A leucine on an exposed strand offers its backbone for hydrogen bonding at the centre of this site, with helices to either side. It belongs to the target, an Immunity protein 35 domain-containing protein from Leptospira weilii, and the binder is a nanobody.

Target sequence: MDLIAATEVAKQFIARQNTHDLALNGIPLEHGHVFSFNYNSAKYLSTNKFSDMLVGHGPCLIDKSTEEVIEYGSAFSVEHAVQDYCLKMGYIKTNPT

Starting nanobody: DVQLVESGGGLVQPGGSLRLSCAASGDISRIQVMGWYRQAPGKQRELVATISSDGDTDYADSVKGRFTISRDNAKNTVYLQMNSLRPEDTAVYYCNANARISLIFFQEYWGQGTLVTVSS

A model of the two together, with the target as the first chain:
């Protein structure tokens, strides 16, 4: 899966949400085994006001091998979500400090 | 593509004032909102102030009443007037813009940052 395919997956994902006018915030970012992307309401992305923010959303991942979208909660940073998913799938291993 | 260039940072005493500028150039017609973020050493980047293309503004609670964001549309420049500066305002200040590239796609742009130091 390349960036063009990942971008299309992200666009189709937000189109299916059947709520609010959603938009992608930037192109997907590659993290080895996954891409990450973020979305919010188009209103929030146009104003950057907290009152326009779609709450409860966190980073989304796309698994490059399965092409599935995994949605994380707002408590996760992109970095934490990538690490959590890749550890669960066995793509990476924990290392001691 | 959009380029953002900050200026106006420097060293100032507590209680002093500074005015930051952010000049936007390139494909600026699609910009929907501009603003200022700051990052102190060892801290996460935080929102300071925003101004939408309609002139609507918002501020972080920590700067309300002390900082004012404004825009000069003729110069495509956004300003941050910082008054009553405190040591905790010491940070690198970044200009930010969000442009609507298509119906469902926004692109974020950042400046290189300007250092503000508030110290006795």
């Amino acid at each position: 899966m390349d960036l063009i395919a990942a971008t299309e997956v992200a666009k189709q994902f937000i189109a299916r949400q059947n709520t609010h006018d959603l938009a992608l915030n930037g192109i997907p970012l590659e993290h080895g085994h996954v891409f990450s992307f973020n979305y919010n309401s188009a209103k929030y992305l146009s104003t950057n006001k907290f009152s326009d923010m779609l709450v409860g959303h966190g980073p989304c991942l796309i698994d490059k091998s399965t092409e599935e979208v995994i949605e994380y909660g707002s408590a996760f940073s992109v970095e934490h979500a990538v690490q959590d998913y890749c550890l669960k799938m066995g793509y990476i291993k924990t290392n001691p400090t | 593509d959009v380029q953002l260039v900050e200026s106006g940072g420097g060293l100032v005493q507590p209680g002093g004032s500074l005015r930051l500028s952010c000049a936007a150039s390139g494909d600026i017609s699609r910009i929907q909102v501009m603003g200022w973020y700051r990052q102190a050493p060892g801290k996460q980047r935080e929102l300071v102030a925003t101004i939408s293309s309609d002139g609507d503004t918002d501020y972080a609670d920590s700067v309300k009443g002390r900082f004012t964001i404004s825009r000069d549309n003729a110069k495509n420049t956004v300003y941050l007037q910082m008054n009553s500066l405190r040591p905790e305002d010491t940070a690198v200040y970044y200009c930010n813009a969000n442009a609507r590239i298509s119906l469902i796609f926004f692109q974020e742009y950042w400046g290189q940052g300007t250092l503000v130091t508030v110290s006795s």

All structures and binding changes here are computational predictions, with nothing measured at the bench. Numbering runs sequentially along each chain and follows no antibody scheme.

At the start, the backbone of the binder's CDR3 pairs with target Leu24 and Gly26, while CDR1 and CDR2 lie against target Ser46 through Lys49. Each round alters the baseline, the best design so far.

## Round 1: Ser52Glu and Ile104Phe

Together, Ser52Glu in CDR2 and Ile104Phe in CDR3 are predicted to be neutral. Where serine only grazed target Ser46, Glu52 rests on target Thr47 and forms a salt bridge with Lys49. Phe104 repeats isoleucine's contacts with target Lys11 and the Leu24 backbone. An exposed salt bridge may barely repay the water it displaces. The baseline stays.

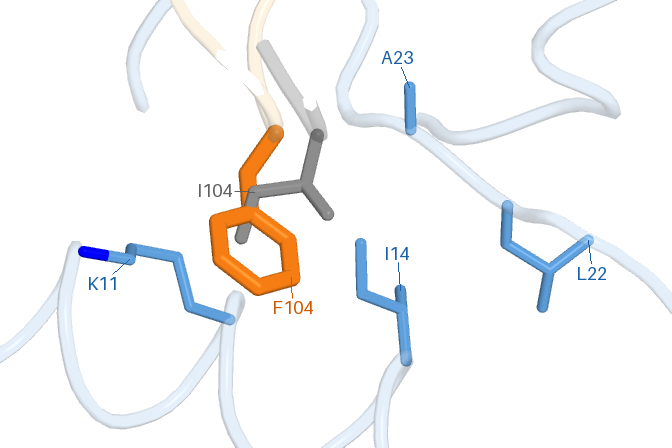
Ile104Phe beside target Lys11, Ile14, Leu22 and Ala23, with the old side chain gray, the new one orange and target residues blue. In every panel, a dashed line is a polar contact in that particular model; the discussion ignores those that don't recur across predictions.

## Round 2: Thr57Gln

Thr57Gln in CDR2 leaves predicted affinity about the same. Both side chains merely brush target Lys49, so the longer amide finds no new partner. Threonine remains.

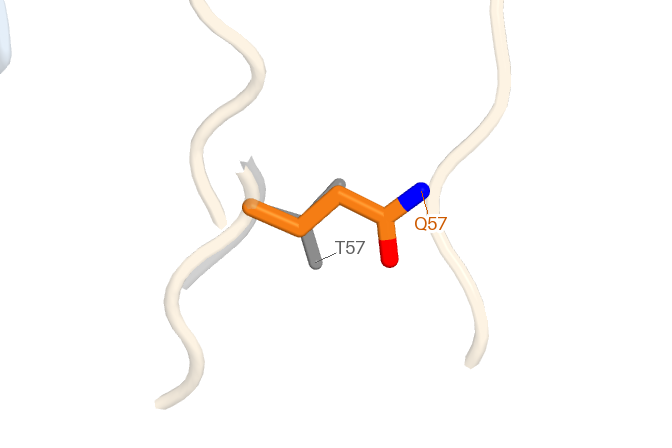
Thr57Gln, with no target residue close enough to draw.

## Round 3: Ser52Phe and Phe105Gln

With Ser52Phe and Phe105Gln, predicted affinity is far lower. The binder's Phe105 had covered target Leu24, Gly26 and Ile27, but the variant cannot be placed reliably. A polar amide may suit that nonpolar patch poorly, or a ring at 52 may crowd the interface. Both replacements are dropped.

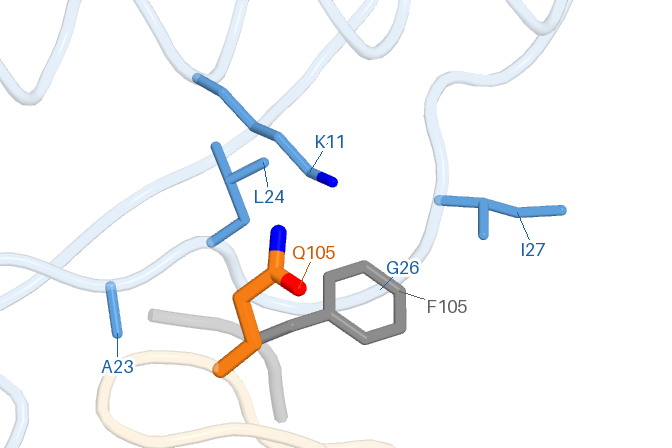
Phe105Gln near target Lys11, Ala23, Leu24, Gly26 and Ile27, with the variant laid onto the earlier design's pose.

## Round 4: Ile104Trp and Phe105Leu

Ile104Trp with Phe105Leu is expected to give a much stronger binder. Trp104 keeps the contact with target Lys11 and the backbone bond to Leu24, and its broad ring now also lies against Thr7 and Leu24. Leu105 covers the same patch as phenylalanine did. The added packing suggests tryptophan contributes, though the pair is not separated. This becomes the baseline.

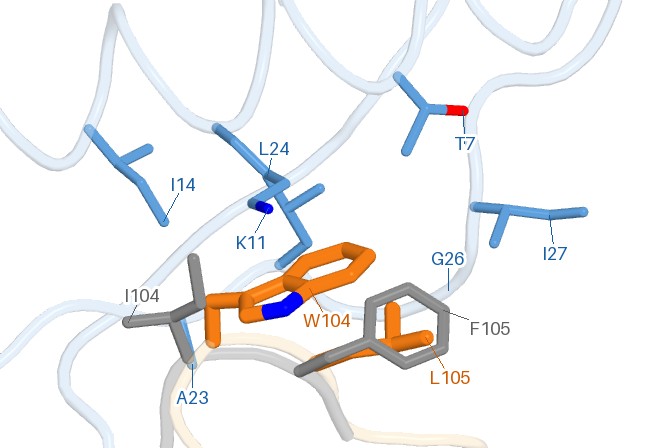
Ile104Trp and Phe105Leu among target Thr7, Lys11, Ile14, Ala23, Leu24, Gly26 and Ile27.

## Round 5: Val33Gln, Leu103Trp and Trp104Asp

The combination of Val33Gln, Leu103Trp and Trp104Asp scores below the baseline. Asp104 gains a salt bridge with target Lys11 but gives up Thr7 and the packing on Leu24. In CDR1, Gln33 loses target Thr47, while position 103 stays peripheral. Elsewhere, binder Thr50 meets target Asn48 and binder Asp58 leaves target Lys49. The charge pair apparently cannot offset the lost packing, and none of the replacements is kept.

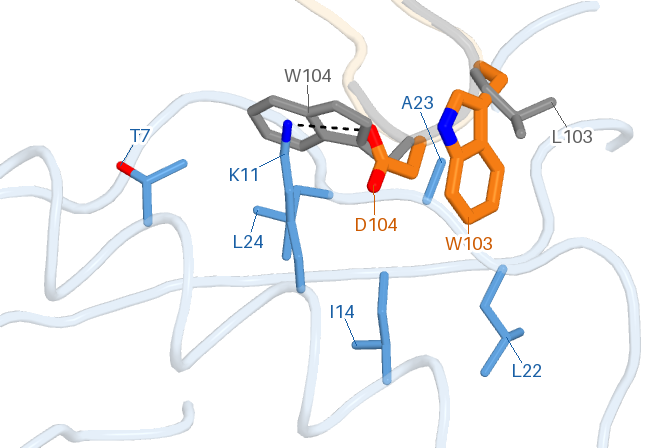
Trp104Asp and Leu103Trp near target Thr7, Lys11, Ile14, Leu22, Ala23 and Leu24.

## Round 6: Val33Pro, Asn96Asp and Phe106Ser

Val33Pro, Asn96Asp and Phe106Ser are jointly predicted to be strongly deleterious. No dependable pose emerges. The binder's Phe106 had sat among target Ala23, Ala42, Leu45 and Ser46, a space serine could hardly fill. Proline might also distort CDR1, and aspartate adds charge near target Asn48, so the cause is unresolved. The baseline holds.

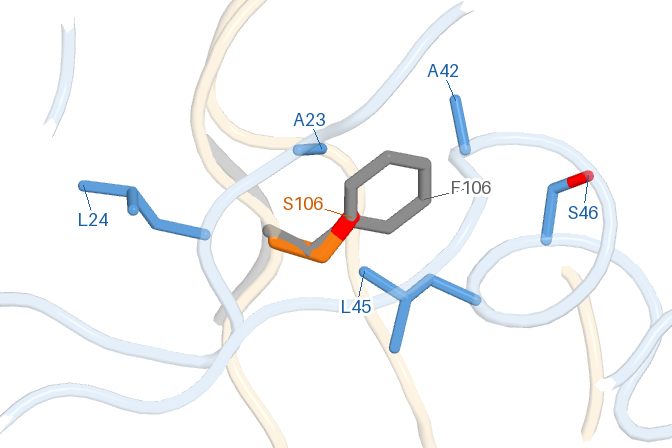
Phe106Ser with target Ala23, Leu24, Ala42, Leu45 and Ser46.

## Round 7: Val33Ala

Predicted affinity is lower with Val33Ala. Valine spanned target Ser46, Thr47 and Asn48, whereas alanine reaches only Thr47. The binder's Thr50 and Asn98 pick up target Asn48, and its Glu108 meets target Asn25, but these seem not to make up for the missing branched side chain. Valine stays.

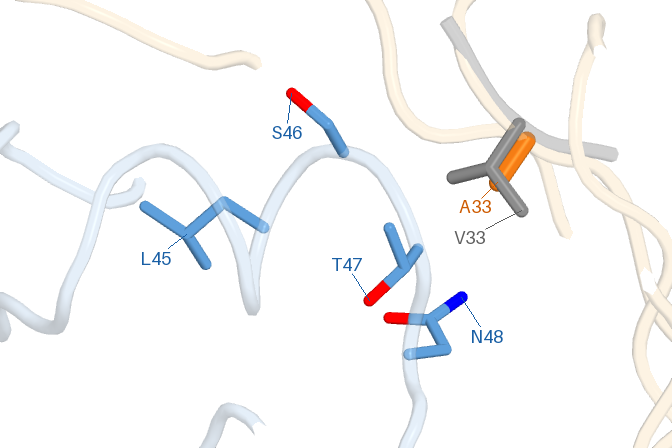
Val33Ala facing target Leu45, Ser46, Thr47 and Asn48.

## Round 8: Asn98Arg

Asn98Arg in CDR3 is predicted to be beneficial. Arginine preserves the hydrogen bond to the backbone of target Leu45, adds packing against that residue and bonds to Asn48. Its long stem and polar tip seem suited to doing both jobs. The binder's Tyr37 also bonds to target Asn48, and the Thr50 and Glu108 contacts seen in round 7 reappear. Arg98 enters the baseline.

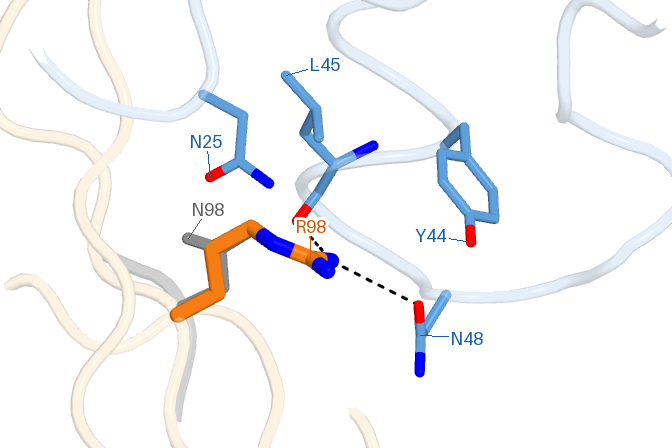
Asn98Arg with target Asn25, Tyr44, Leu45 and Asn48.

## Round 9: Gln32Lys

Gln32Lys in CDR1 scores level with the baseline. Either long side chain leans on target Ser46, and the new charge finds no partner. Glutamine is retained.

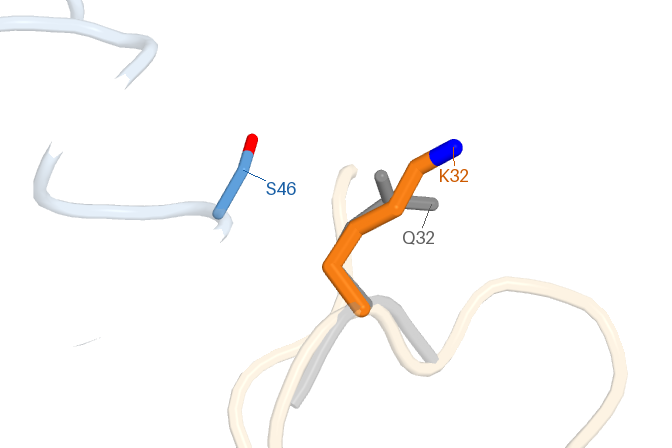
Gln32Lys beside target Ser46.

## Round 10: Leu105Arg

Leu105Arg is expected to make a much weaker binder. The nanobody adopts a different pose, with Arg105 against target Asn38 instead of Leu24, Gly26 and Ile27. The nonpolar patch probably cannot accommodate a charged group, so the baseline keeps leucine.

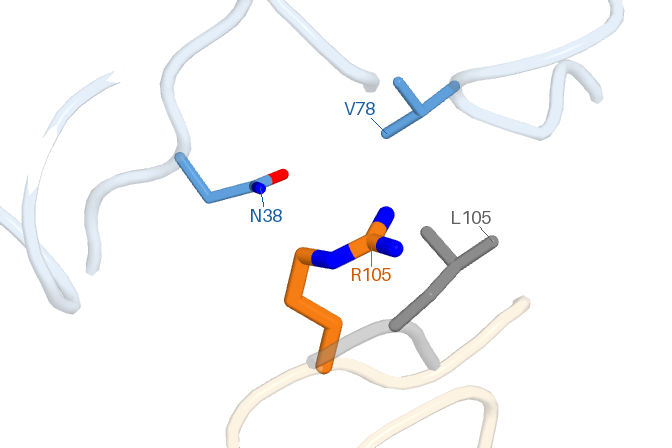
Leu105Arg near target Asn38 and Val78, with the old binder laid onto the new pose.

## Round 11: Ile28Thr

The prediction for Ile28Thr is essentially unchanged. Neither side chain at this CDR1 position holds a lasting contact with the target, and the replacement is set aside.

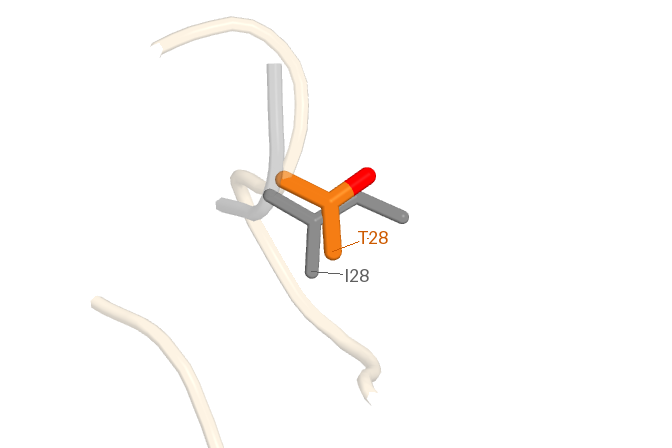
Ile28Thr, with no target residue within drawing range.

## Round 12: Gln32Lys and Gln107Asp

Gln32Lys paired with Gln107Asp is predicted to be neutral. Lys32 again rests on target Ser46. In CDR3, Gln107 only skimmed target Gly26, so little seems lost when aspartate falls out of contact. The baseline is unchanged.

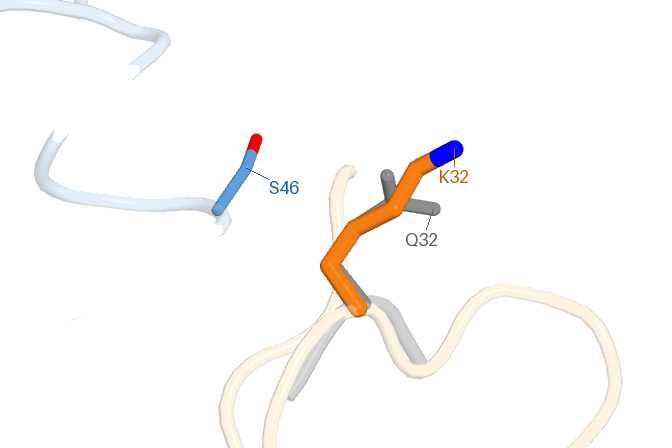
Gln32Lys next to target Ser46.

## Round 13: Phe106Trp

Phe106Trp scores far below the baseline. Tryptophan keeps the backbone bonds to target Leu24 and Gly26 and still touches Ala23 and Leu45, but loses Ala42 and Ser46. The larger ring probably cannot seat itself between strand and helix as phenylalanine does. Phe106 stays.

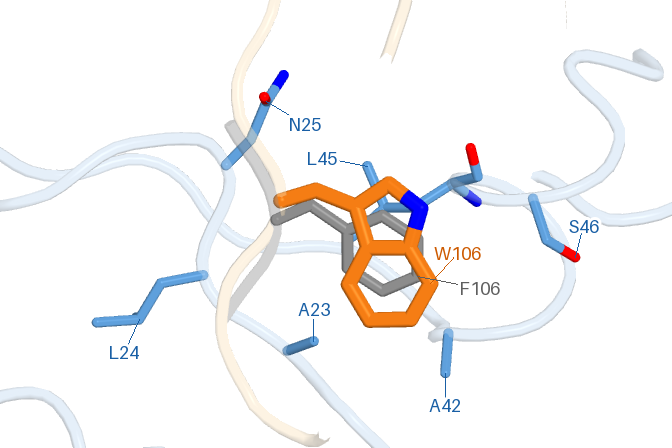
Phe106Trp among target Ala23, Leu24, Asn25, Ala42, Leu45 and Ser46.

## Round 14: Gln32Lys and Glu108Asn

Combining Gln32Lys with Glu108Asn makes little difference to predicted affinity. Position 32 keeps its contact with target Ser46, while Asn108 in CDR3 exchanges packing on target Asn25 for a hydrogen bond to it. Neither is carried forward.

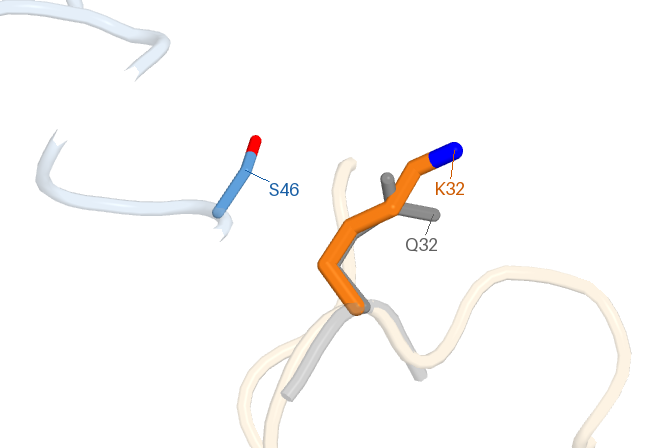
Gln32Lys alongside target Ser46.

## Round 15: Ile28Thr, Ser29Phe and Ser52Thr

Predicted affinity is higher with Ile28Thr, Ser29Phe and Ser52Thr. Positions 28 and 29 have no stable target contact before or after, while Thr52, with its extra methyl group, settles against target Thr47. That contact may help, but Glu52 also reached Thr47 in round 1 without a net gain, and an indirect effect through CDR1 is possible. All three join the baseline.

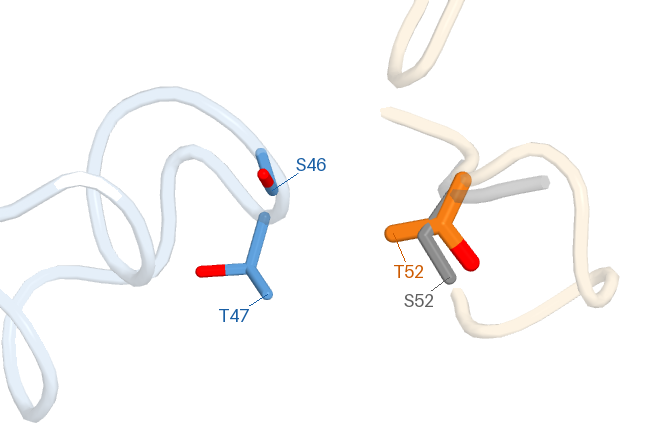
Ser52Thr by target Ser46 and Thr47.

## Round 16: Glu108Asn

On its own, Glu108Asn is predicted to be neutral. Packing on target Asn25 again gives way to a hydrogen bond, apparently an even trade. Glutamate remains.

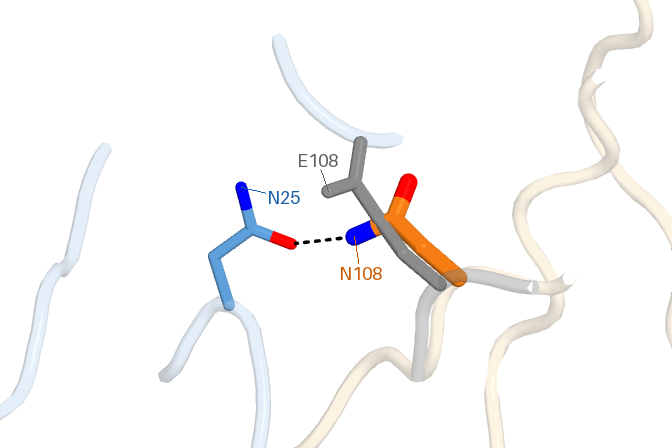
Glu108Asn with target Asn25.

## Round 17: Trp104Val and Leu105Phe

Trp104Val with Leu105Phe is expected to give a weaker binder. Valine retains the backbone bond to target Leu24 but loses the packing on Thr7, Lys11 and Leu24. Phe105 touches the same residues as leucine, so the missing indole is the likelier cause, though it is not isolated. Neither replacement is kept.

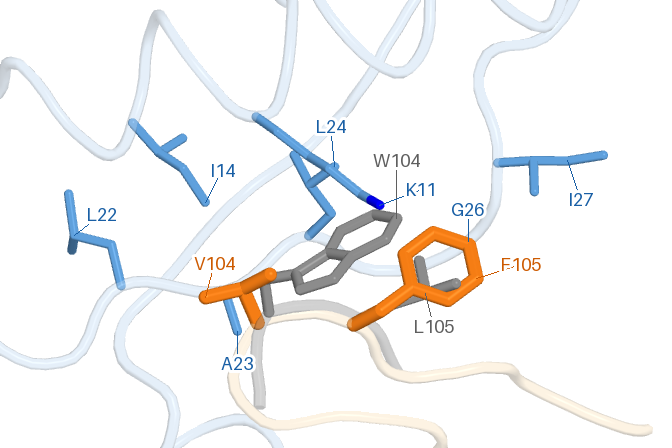
Trp104Val and Leu105Phe with target Lys11, Ile14, Leu22, Ala23, Leu24, Gly26 and Ile27.

## The resulting design

The best design is the baseline from round 15, carrying Ile28Thr, Ser29Phe, Ser52Thr, Asn98Arg, Ile104Trp and Phe105Leu. Its interface is modelled with confidence, and its predicted affinity is far higher than at the start.

Final nanobody: DVQLVESGGGLVQPGGSLRLSCAASGDTFRIQVMGWYRQAPGKQRELVATITSDGDTDYADSVKGRFTISRDNAKNTVYLQMNSLRPEDTAVYYCNARARISLWLFQEYWGQGTLVTVSS

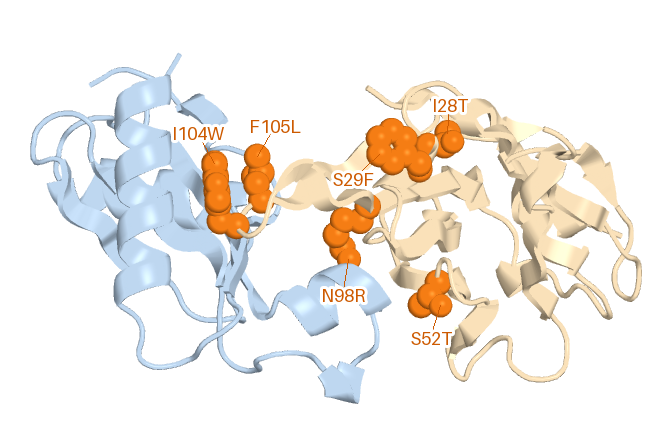
The final complex, with the target pale blue, the binder pale orange and side chains that differ from the start as orange spheres.

## What this target wants

The predictions favor a CDR3 whose backbone pairs with target Leu24 and Gly26 and whose side chains fit the neighbouring surfaces. That means a broad tryptophan at 104 over target Thr7, Lys11 and Leu24, a hydrophobic residue such as leucine at 105 against Leu24, Gly26 and Ile27, and phenylalanine at 106 between strand and helix.

Along target Leu45 to Asn48, they favor arginine at binder position 98, valine at 33 and, less certainly, threonine at 52. Binder Asp56 keeps its salt bridge with target Lys49, but is untested. Positions 28, 32, 57, 107 and 108 tolerate the replacements tried.

The predictions argue against arginine at 105, a larger ring at 106 and alanine at 33. Designs with valine or aspartate at 104, glutamine at 105 or serine at 106 also fare worse, though always alongside other replacements. Neither variant that adds a salt bridge to a target lysine comes out ahead, so close packing looks the better route.